The starting design is a 125-residue nanobody that sits against the helices of its target, a mitochondrial import inner membrane translocase subunit from Neoheterodontei.

Target sequence: MDFSSGSSGGFKNKDVESQLRAVQNEINMKLAMEKLQLATDKCFRKCVNKPGSSLDSYQQKCLANCTDRYFDAEELVSRSLLTRMQSEAGV

Starting nanobody: QVQLVESGGGVVQPGRSLRLSCAASGSISSIYEMGWYRQAPGKQRELVASINIRRGRINYADSVKGRFTISRDNSKNTMYLQMNSLKPEDTAVYYCYAFLADVYGGFIVNAELYWGQGTQVTVSS

Co-folded model of the target and the binder:
């Protein structure tokens, strides 16, 4: 992907670029929080059938595996998209 | 910024071995995963092996399982690919990559992907 936005002059571009990065970071943090909430809900529903005084070893392993699948999916998608975008930019 | 320098490529006969190295330098604290892609002439770049440094997971393409081994030396920030029982089908340019990510609750906030310049591996008689 050929990205050229956020640059339009010297000193003012630097300030605008910094503000855009801050907004992008806030958006990315919010999206990550939404993924965390979704994974928590789905893995809890899958692995915890009845609340008790503590989680047994089966439930703990189930939760660890379930959350790992969400992490696996996200990193695969992120890497694959970045790879494709960089290939389309000609390198 | 991260710089990646590959080495170890060459021309070998079928059945022989090669060991590729990928040295990482620069702002390496955010490296989430490292690995190898390869690209044969006329084909798309494909994942060969990866090592997820943060979660400790290793993955291999089916075509190289049992023949290739990925590893790393934390003290040298160097990743290795041991390629045994090489076949003509393994002929390709091999690219080291570094996937950098900041995370929140295990989910990616930011991601960047860096590549080495590639090293040629040719397997022919």
């Amino acid at each position: 992907m050929d990205f050229s936005s956020g640059s339009s002059g010297g000193f003012k571009n630097k300030d605008v670029e910094s503000q855009l990065r801050a907004v992008q970071n806030e958006i990315n943090m919010k999206l990550a929080m939404e993924k965390l909430q979704l994974a928590t809900d789905k893995c809890f529903r899958k692995c915890v059938n009845k609340p008790g005084s503590s989680l047994d070893s089966y439930q703990q392993k189930c939760l660890a595996n379930c959350t790992d699948r969400y992490f696996d999916a996200e990193e695969l998608v992120s890497r694959s998209l970045l790879t494709r975008m960089q290939s389309e930019a000609g390198v | 910024q991260v710089q990646l320098v590959e080495s170890g490529g060459g021309v070998v006969q079928p059945g022989r071995s090669l060991r590729l190295s990928c040295a990482a330098s620069g702002s390496i604290s955010s490296i989430y995963e490292m690995g190898w892609y390869r690209q044969a002439p006329g084909k798309q770049r494909e994942l060969v092996a990866s090592i997820n440094i943060r979660r400790g997971r290793i993955n291999y393409a089916d075509s190289v399982k049992g023949r290739f081994t990925i590893s790393r030396d934390n003290s040298k920030n160097t990743m290795y690919l041991q390629m045994n029982s090489l076949k003509p089908e393994d002929t390709a340019v091999y690219y080291c990559y570094a996937f950098l990510a900041d995370v929140y609750g295990g989910f990616i906030v930011n991601a960047e992907l860096y590549w080495g310049q590639g090293t040629q591996v040719t397997v022919s008689s």

Numbering runs sequentially along each chain. The binder's CDR3 loop covers a largely nonpolar patch around target M29, A32, L36 and F71 and reaches on to L82. CDR1 and CDR2 meet the acidic target residues D68, D72 and E75, while the framework touches target R79, T83 and Q86.

All structures, and all judgments of whether a swap raises, lowers or preserves binding, are computed rather than measured. Each variant is made from and compared with the working design, the best so far.

## Variant 1: E112M

Once E112M is in the sequence, predicted affinity is lower. E112 in CDR3 only grazes target L82, and the variant cannot be placed reliably, so contacts do not explain the loss. The negative charge may matter.

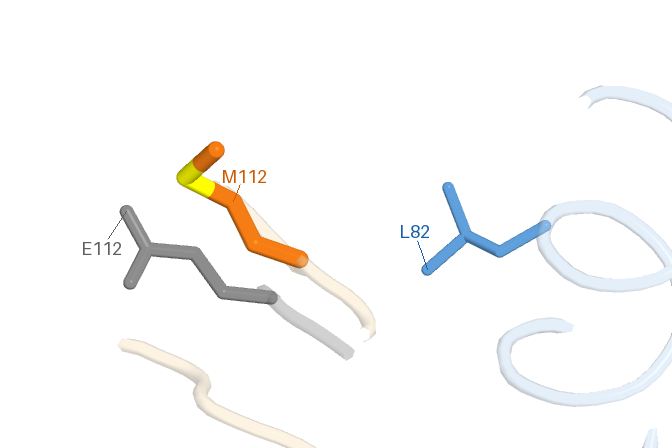
E112M beside target L82, with the old side chain gray, the new one orange and the target blue. Here and below, any dashes link polar atoms that lie close in one sampled model; the text goes by what most predictions agree on, which may be fewer bonds.

## Variant 2: G106Y

The model suggests that G106Y leaves affinity far lower than before. G106 in CDR3 lightly touches target F71 and E74, and with tyrosine no dependable complex emerges. The loop may lack room for a ring, or need a backbone shape that glycine permits.

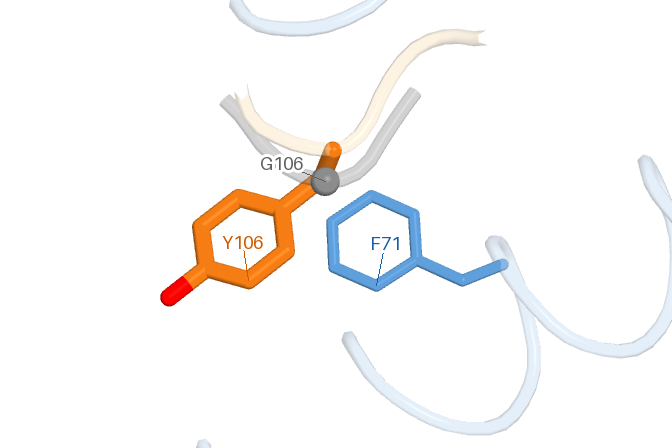
G106Y beside target F71.

## Variant 3: R57Y/F99P/Y104L

R57Y/F99P/Y104L is predicted to leave the nanobody a weaker binder. Beforehand, R57 forms a salt bridge with target D72, F99 rests on target S78, R79 and L82, and Y104 covers target M29, A32 and M33. The new contacts are uncertain, and no single swap can be blamed.

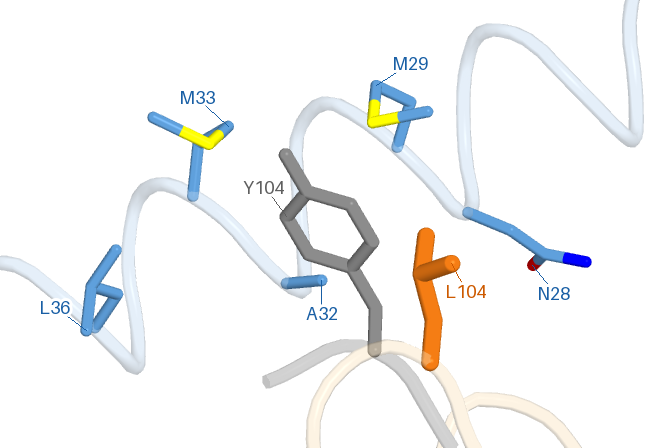
Y104L with target N28, M29, A32, M33 and L36.

## Variant 4: N110G

Following N110G, the nanobody is expected to bind far less tightly. N110 in CDR3 hydrogen-bonds to target N28, whereas the variant has no clear placement. Glycine removes the side-chain amide and may also loosen the loop.

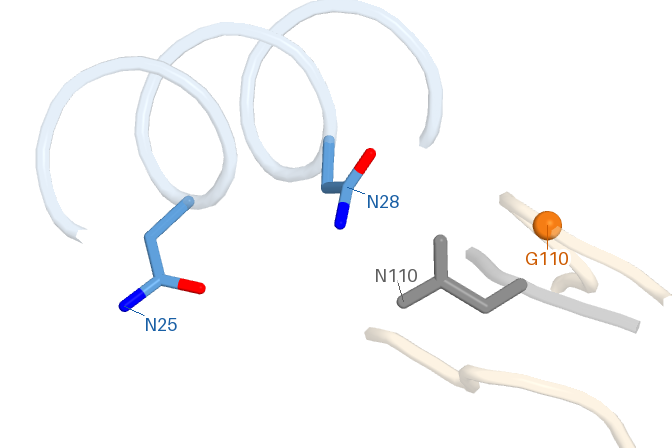
N110G with target N25 and N28.

## Variant 5: E33S

E33S is predicted to favor complex formation, and it enters the working design. This CDR1 position trades a salt bridge with target R79 for a hydrogen bond to target E75. Binder F99 also gains packing against target E75, and binder L113 against target R79. A small neutral donor plausibly suits a site where glutamate lies near another acid.

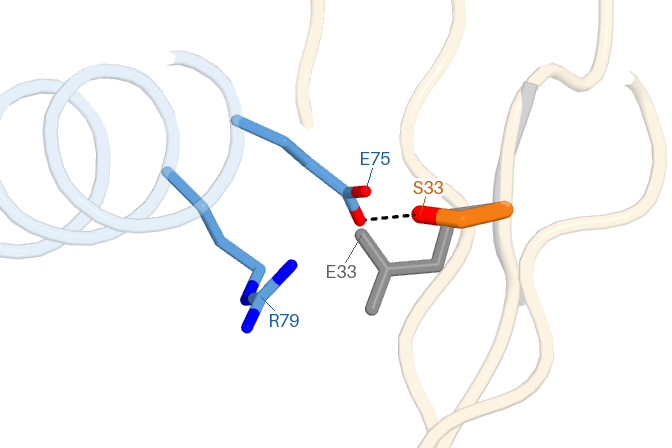
E33S with target E75 and R79.

## Variant 6: L113Q

L113Q is computed to be a roughly neutral change and is not kept. L113 in CDR3 lies against target R79, L82, T83 and Q86. Glutamine retains the L82 contact and a backbone hydrogen bond to Q86, and adds a hydrogen bond to T83, which may offset the lost packing.

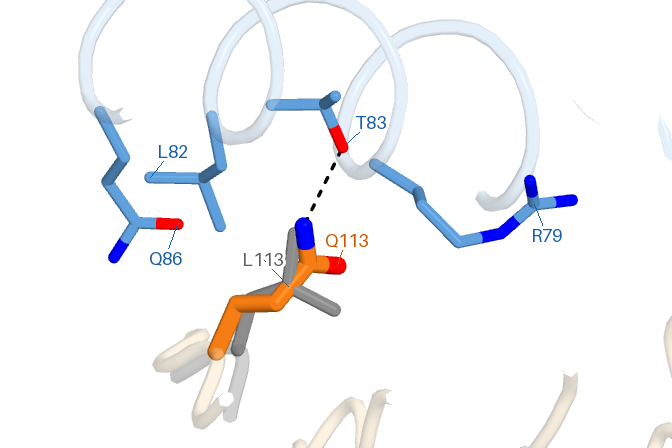
L113Q with target R79, L82, T83 and Q86.

## Variant 7: Y104G

With Y104G in place, predicted affinity falls steeply. The CDR3 tyrosine lies on target M29 and M33, and without it the binding mode is unresolved. Methionines pack well against aromatic rings, and glycine presumably leaves them uncovered.

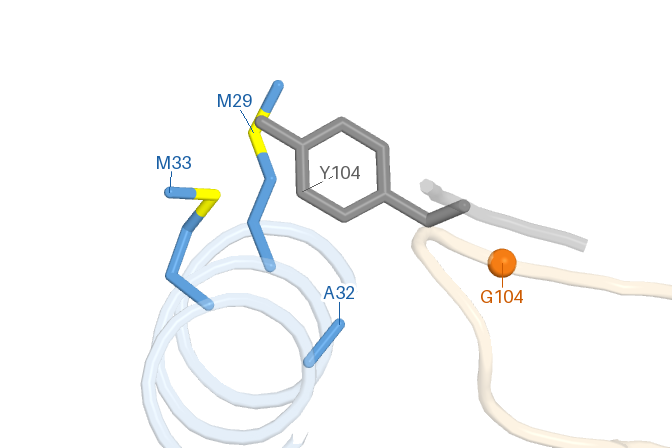
Y104G with target M29, A32 and M33.

## Variant 8: I108L

The model puts affinity lower after I108L. Leucine preserves this CDR3 position's contacts with target E74 and E75 and adds a backbone hydrogen bond to target K35. However, binder V109 loses its backbone bond to target N28, and binder Y104 shifts from target M33 to N28. Moving the side-chain branch may reshape the loop.

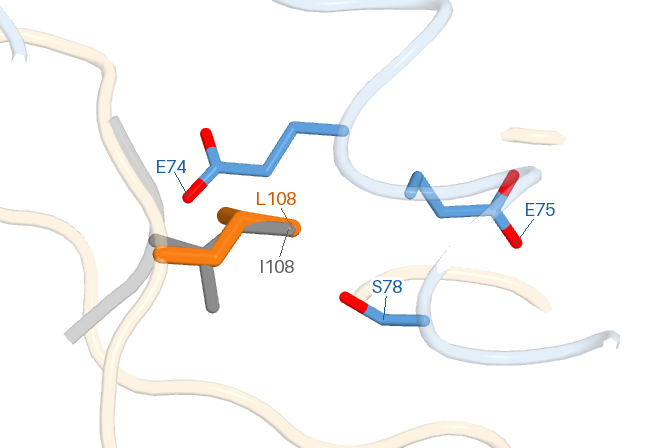
I108L with target E74, E75 and S78.

## Variant 9: G106P

G106P makes a much weaker binder in the prediction. Proline rests against target F71, which glycine only brushes, but binder Y104 loses target M33 and binder F107 loses target A39. Together with the tyrosine result, this suggests that the loop needs glycine's small size or backbone freedom.

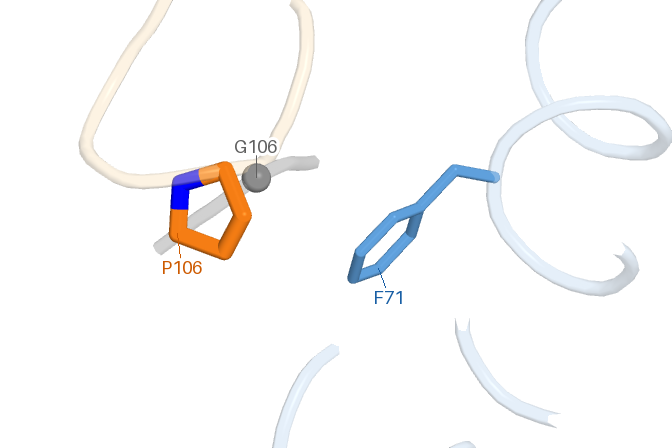
G106P beside target F71.

## Variant 10: S33N/Y97L/L113F

After S33N/Y97L/L113F, binding is expected to be far looser. In the working design, S33 hydrogen-bonds to target E75, Y97 in CDR3 both bonds to and lies against target R79, and L113 packs alongside. The variant's placement is too uncertain to read, and the effects of the swaps cannot be separated.

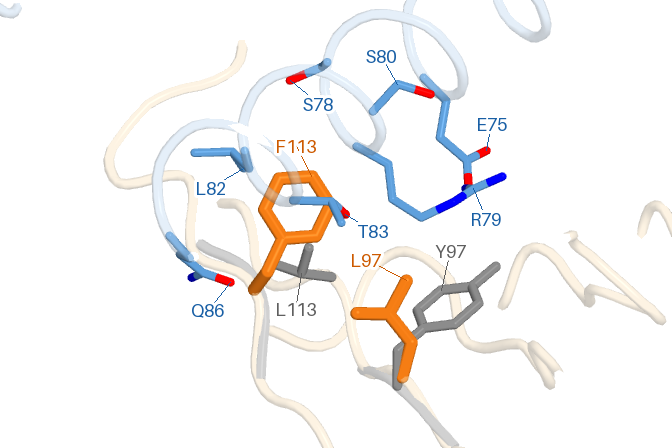
L113F and Y97L, laid onto the earlier design's pose, with target E75, R79, L82, T83 and Q86.

## Variant 11: G105F

G105F favors the complex in the model and joins E33S in the working design. G105 in CDR3 scarcely reaches target L36 and F71, whereas phenylalanine settles on target M29. Binder Y104 gives up target M33 for a hydrogen bond to N25 and packing on N28, and the backbone of binder I108 bonds to target K35. Added nonpolar burial and the adjusted loop may both contribute.

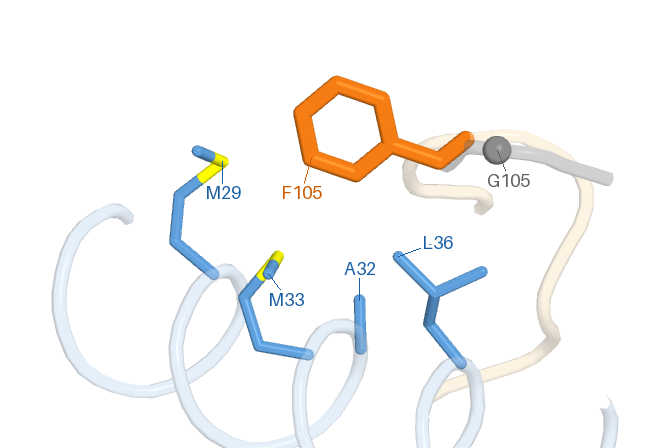
G105F with target M29, A32, M33 and L36.

## Variant 12: L113W

For L113W, the prediction is a far worse binder. Leucine fits among target R79, L82, T83 and Q86, while tryptophan yields no trustworthy arrangement. Since glutamine is tolerated here, excess bulk is a likely cause.

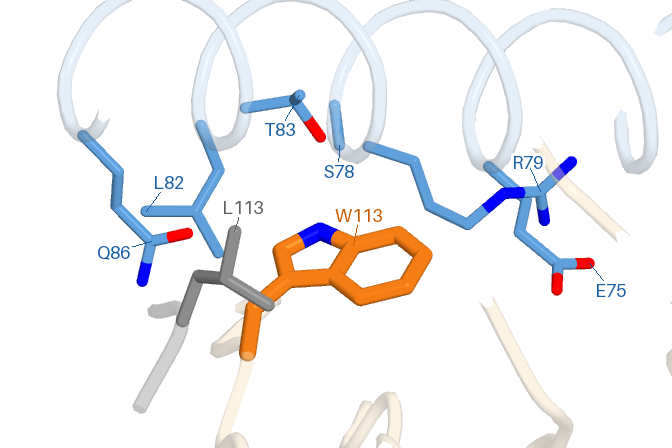
L113W with target E75, S78, R79, L82, T83 and Q86.

## Variant 13: E112D

Once E112D is introduced, predicted affinity is about unchanged, and the working design stays as it is. Both acids merely skim target L82. Set against the loss with methionine, this hints that charge or polarity matters more than length.

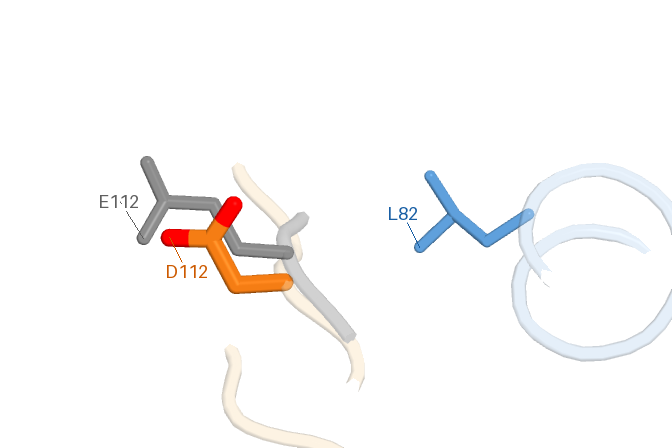
E112D beside target L82.

## Variant 14: I108Y

The model suggests that I108Y lowers affinity. Tyrosine keeps the packing on target E74 and E75 and adds hydrogen bonds to their backbone and to target S78, but its own backbone bond to E74 is lost. As with leucine, isoleucine's branch close to the backbone may hold the loop in a better shape.

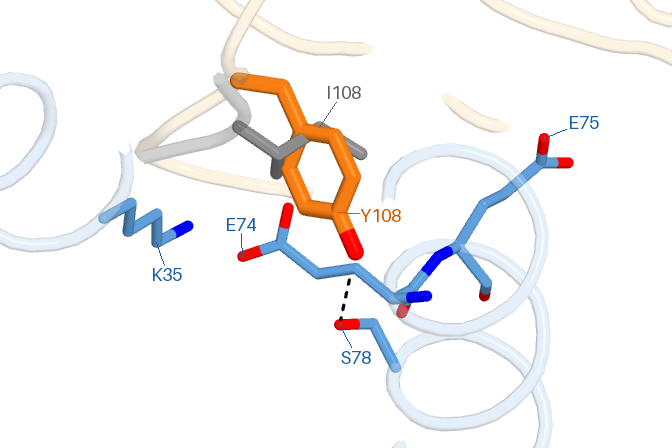
I108Y with target K35, E74, E75 and S78.

## Variant 15: R54Y/F105L/E112D

R54Y/F105L/E112D leaves the nanobody a stronger predicted binder, and all three swaps are carried forward. L105 spreads over target M29, A32 and M33, where phenylalanine engages only M29. Position 54 in CDR2 makes no lasting contact either way, and D112 still just grazes target L82.

Meanwhile, binder R55 loses salt bridges to target D68 and D72, and binder R57 loses one to D68 and approaches the like-charged target R69. Leucine's wider packing may outweigh these costs, but no variant isolates it.

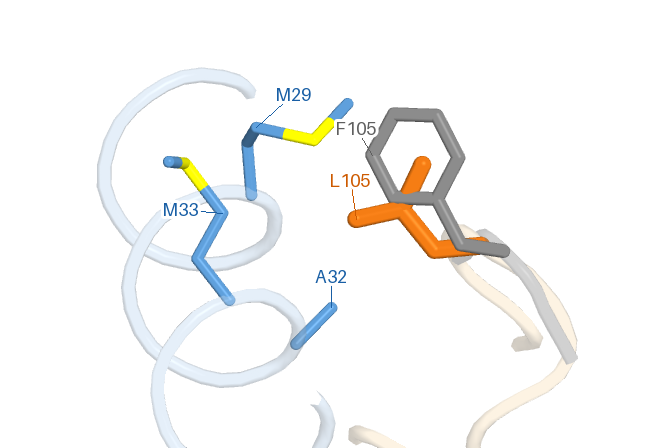
F105L with target M29, A32 and M33.

## Variant 16: R57S

Following R57S, the nanobody is expected to hold the target far less tightly. Although close to target R69, this CDR2 arginine lies against target D72 and forms a salt bridge with it. The variant cannot be positioned with confidence, but short, uncharged serine would be a poor substitute in that pairing.

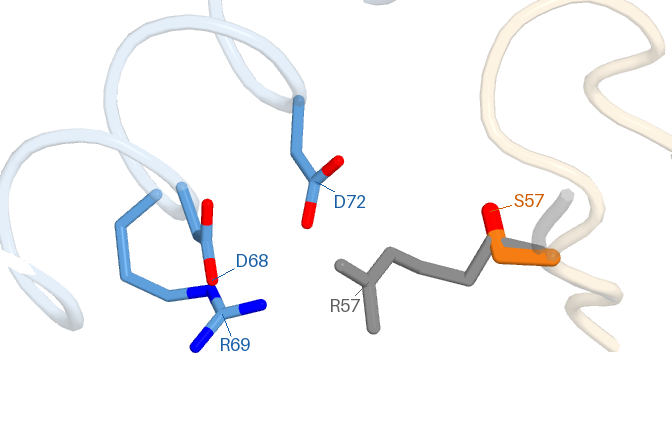
R57S, laid onto the earlier design's pose, with target D68, R69 and D72.

## Variant 17: Y32D

Y32D is predicted to strongly disfavor complex formation. Y32 in CDR1 rests on target E75, and aspartate's contacts remain undetermined. The swap removes the ring and probably sets one negative charge against another.

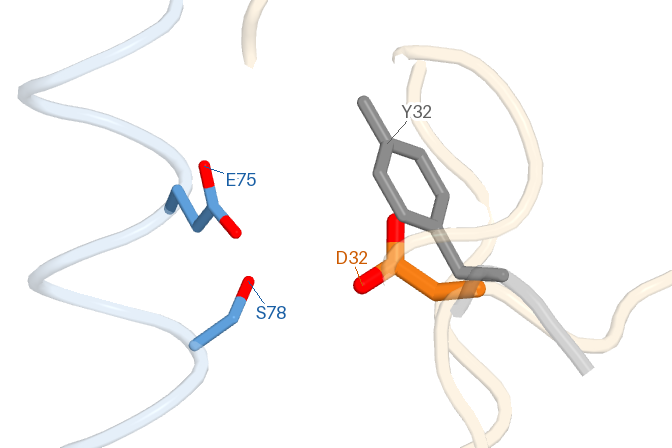
Y32D with target E75 and S78.

## Variant 18: F107Y

F107Y is computed to give a much worse binder. F107 in CDR3 nestles among target K35, L36, A39, Y70, F71 and E74. Tyrosine loses A39 and Y70 and picks up target A32, while binder Y104 loses its bond to target N25. The added hydroxyl, costly to bury, seems to keep the ring from seating fully.

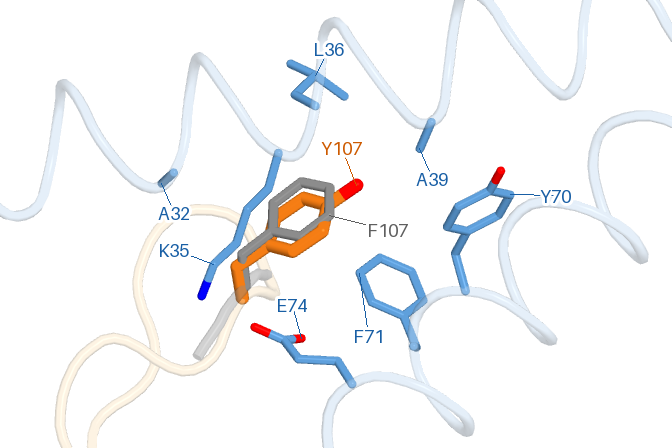
F107Y with target A32, K35, L36, A39, Y70, F71 and E74.

## The final design and what the target favors

The best design overall is variant 15, which differs from the start by E33S/R54Y/G105L/E112D. It is predicted to bind far better than the starting nanobody, with moderate confidence in the modelled interface.

Final sequence: QVQLVESGGGVVQPGRSLRLSCAASGSISSIYSMGWYRQAPGKQRELVASINIYRGRINYADSVKGRFTISRDNSKNTMYLQMNSLKPEDTAVYYCYAFLADVYLGFIVNADLYWGQGTQVTVSS

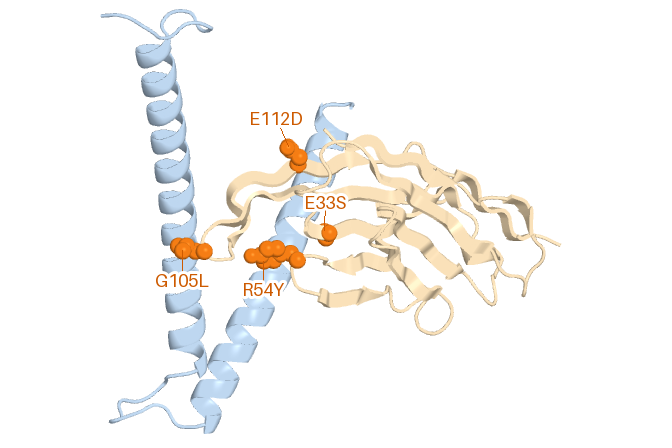
The final complex, with the target pale blue, the binder pale orange and side chains that differ from the start as orange spheres.

The predictions favor a closely fitted CDR3 on the target's nonpolar patch. That means phenylalanine at binder position 107, tyrosine at 104 and a hydrophobic side chain such as leucine at 105. Binder G106, I108 and N110 appear to support this fit and are best retained, even when a replacement offers extra contacts.

Along the acidic stretch, they favor binder R57 opposite target D72, and the ring of binder Y32 with a small neutral donor, S33, at target E75. Around target R79 to Q86, binder Y37, Y97, F99 and W115 supply contacts, though none is tested alone. Binder position 113 accepts leucine or glutamine, and 112 accepts either acid.

The predictions argue against acids near target E75, a hydroxyl on the ring at binder position 107, bulk or rigidity at 106, and a large aromatic side chain at 113.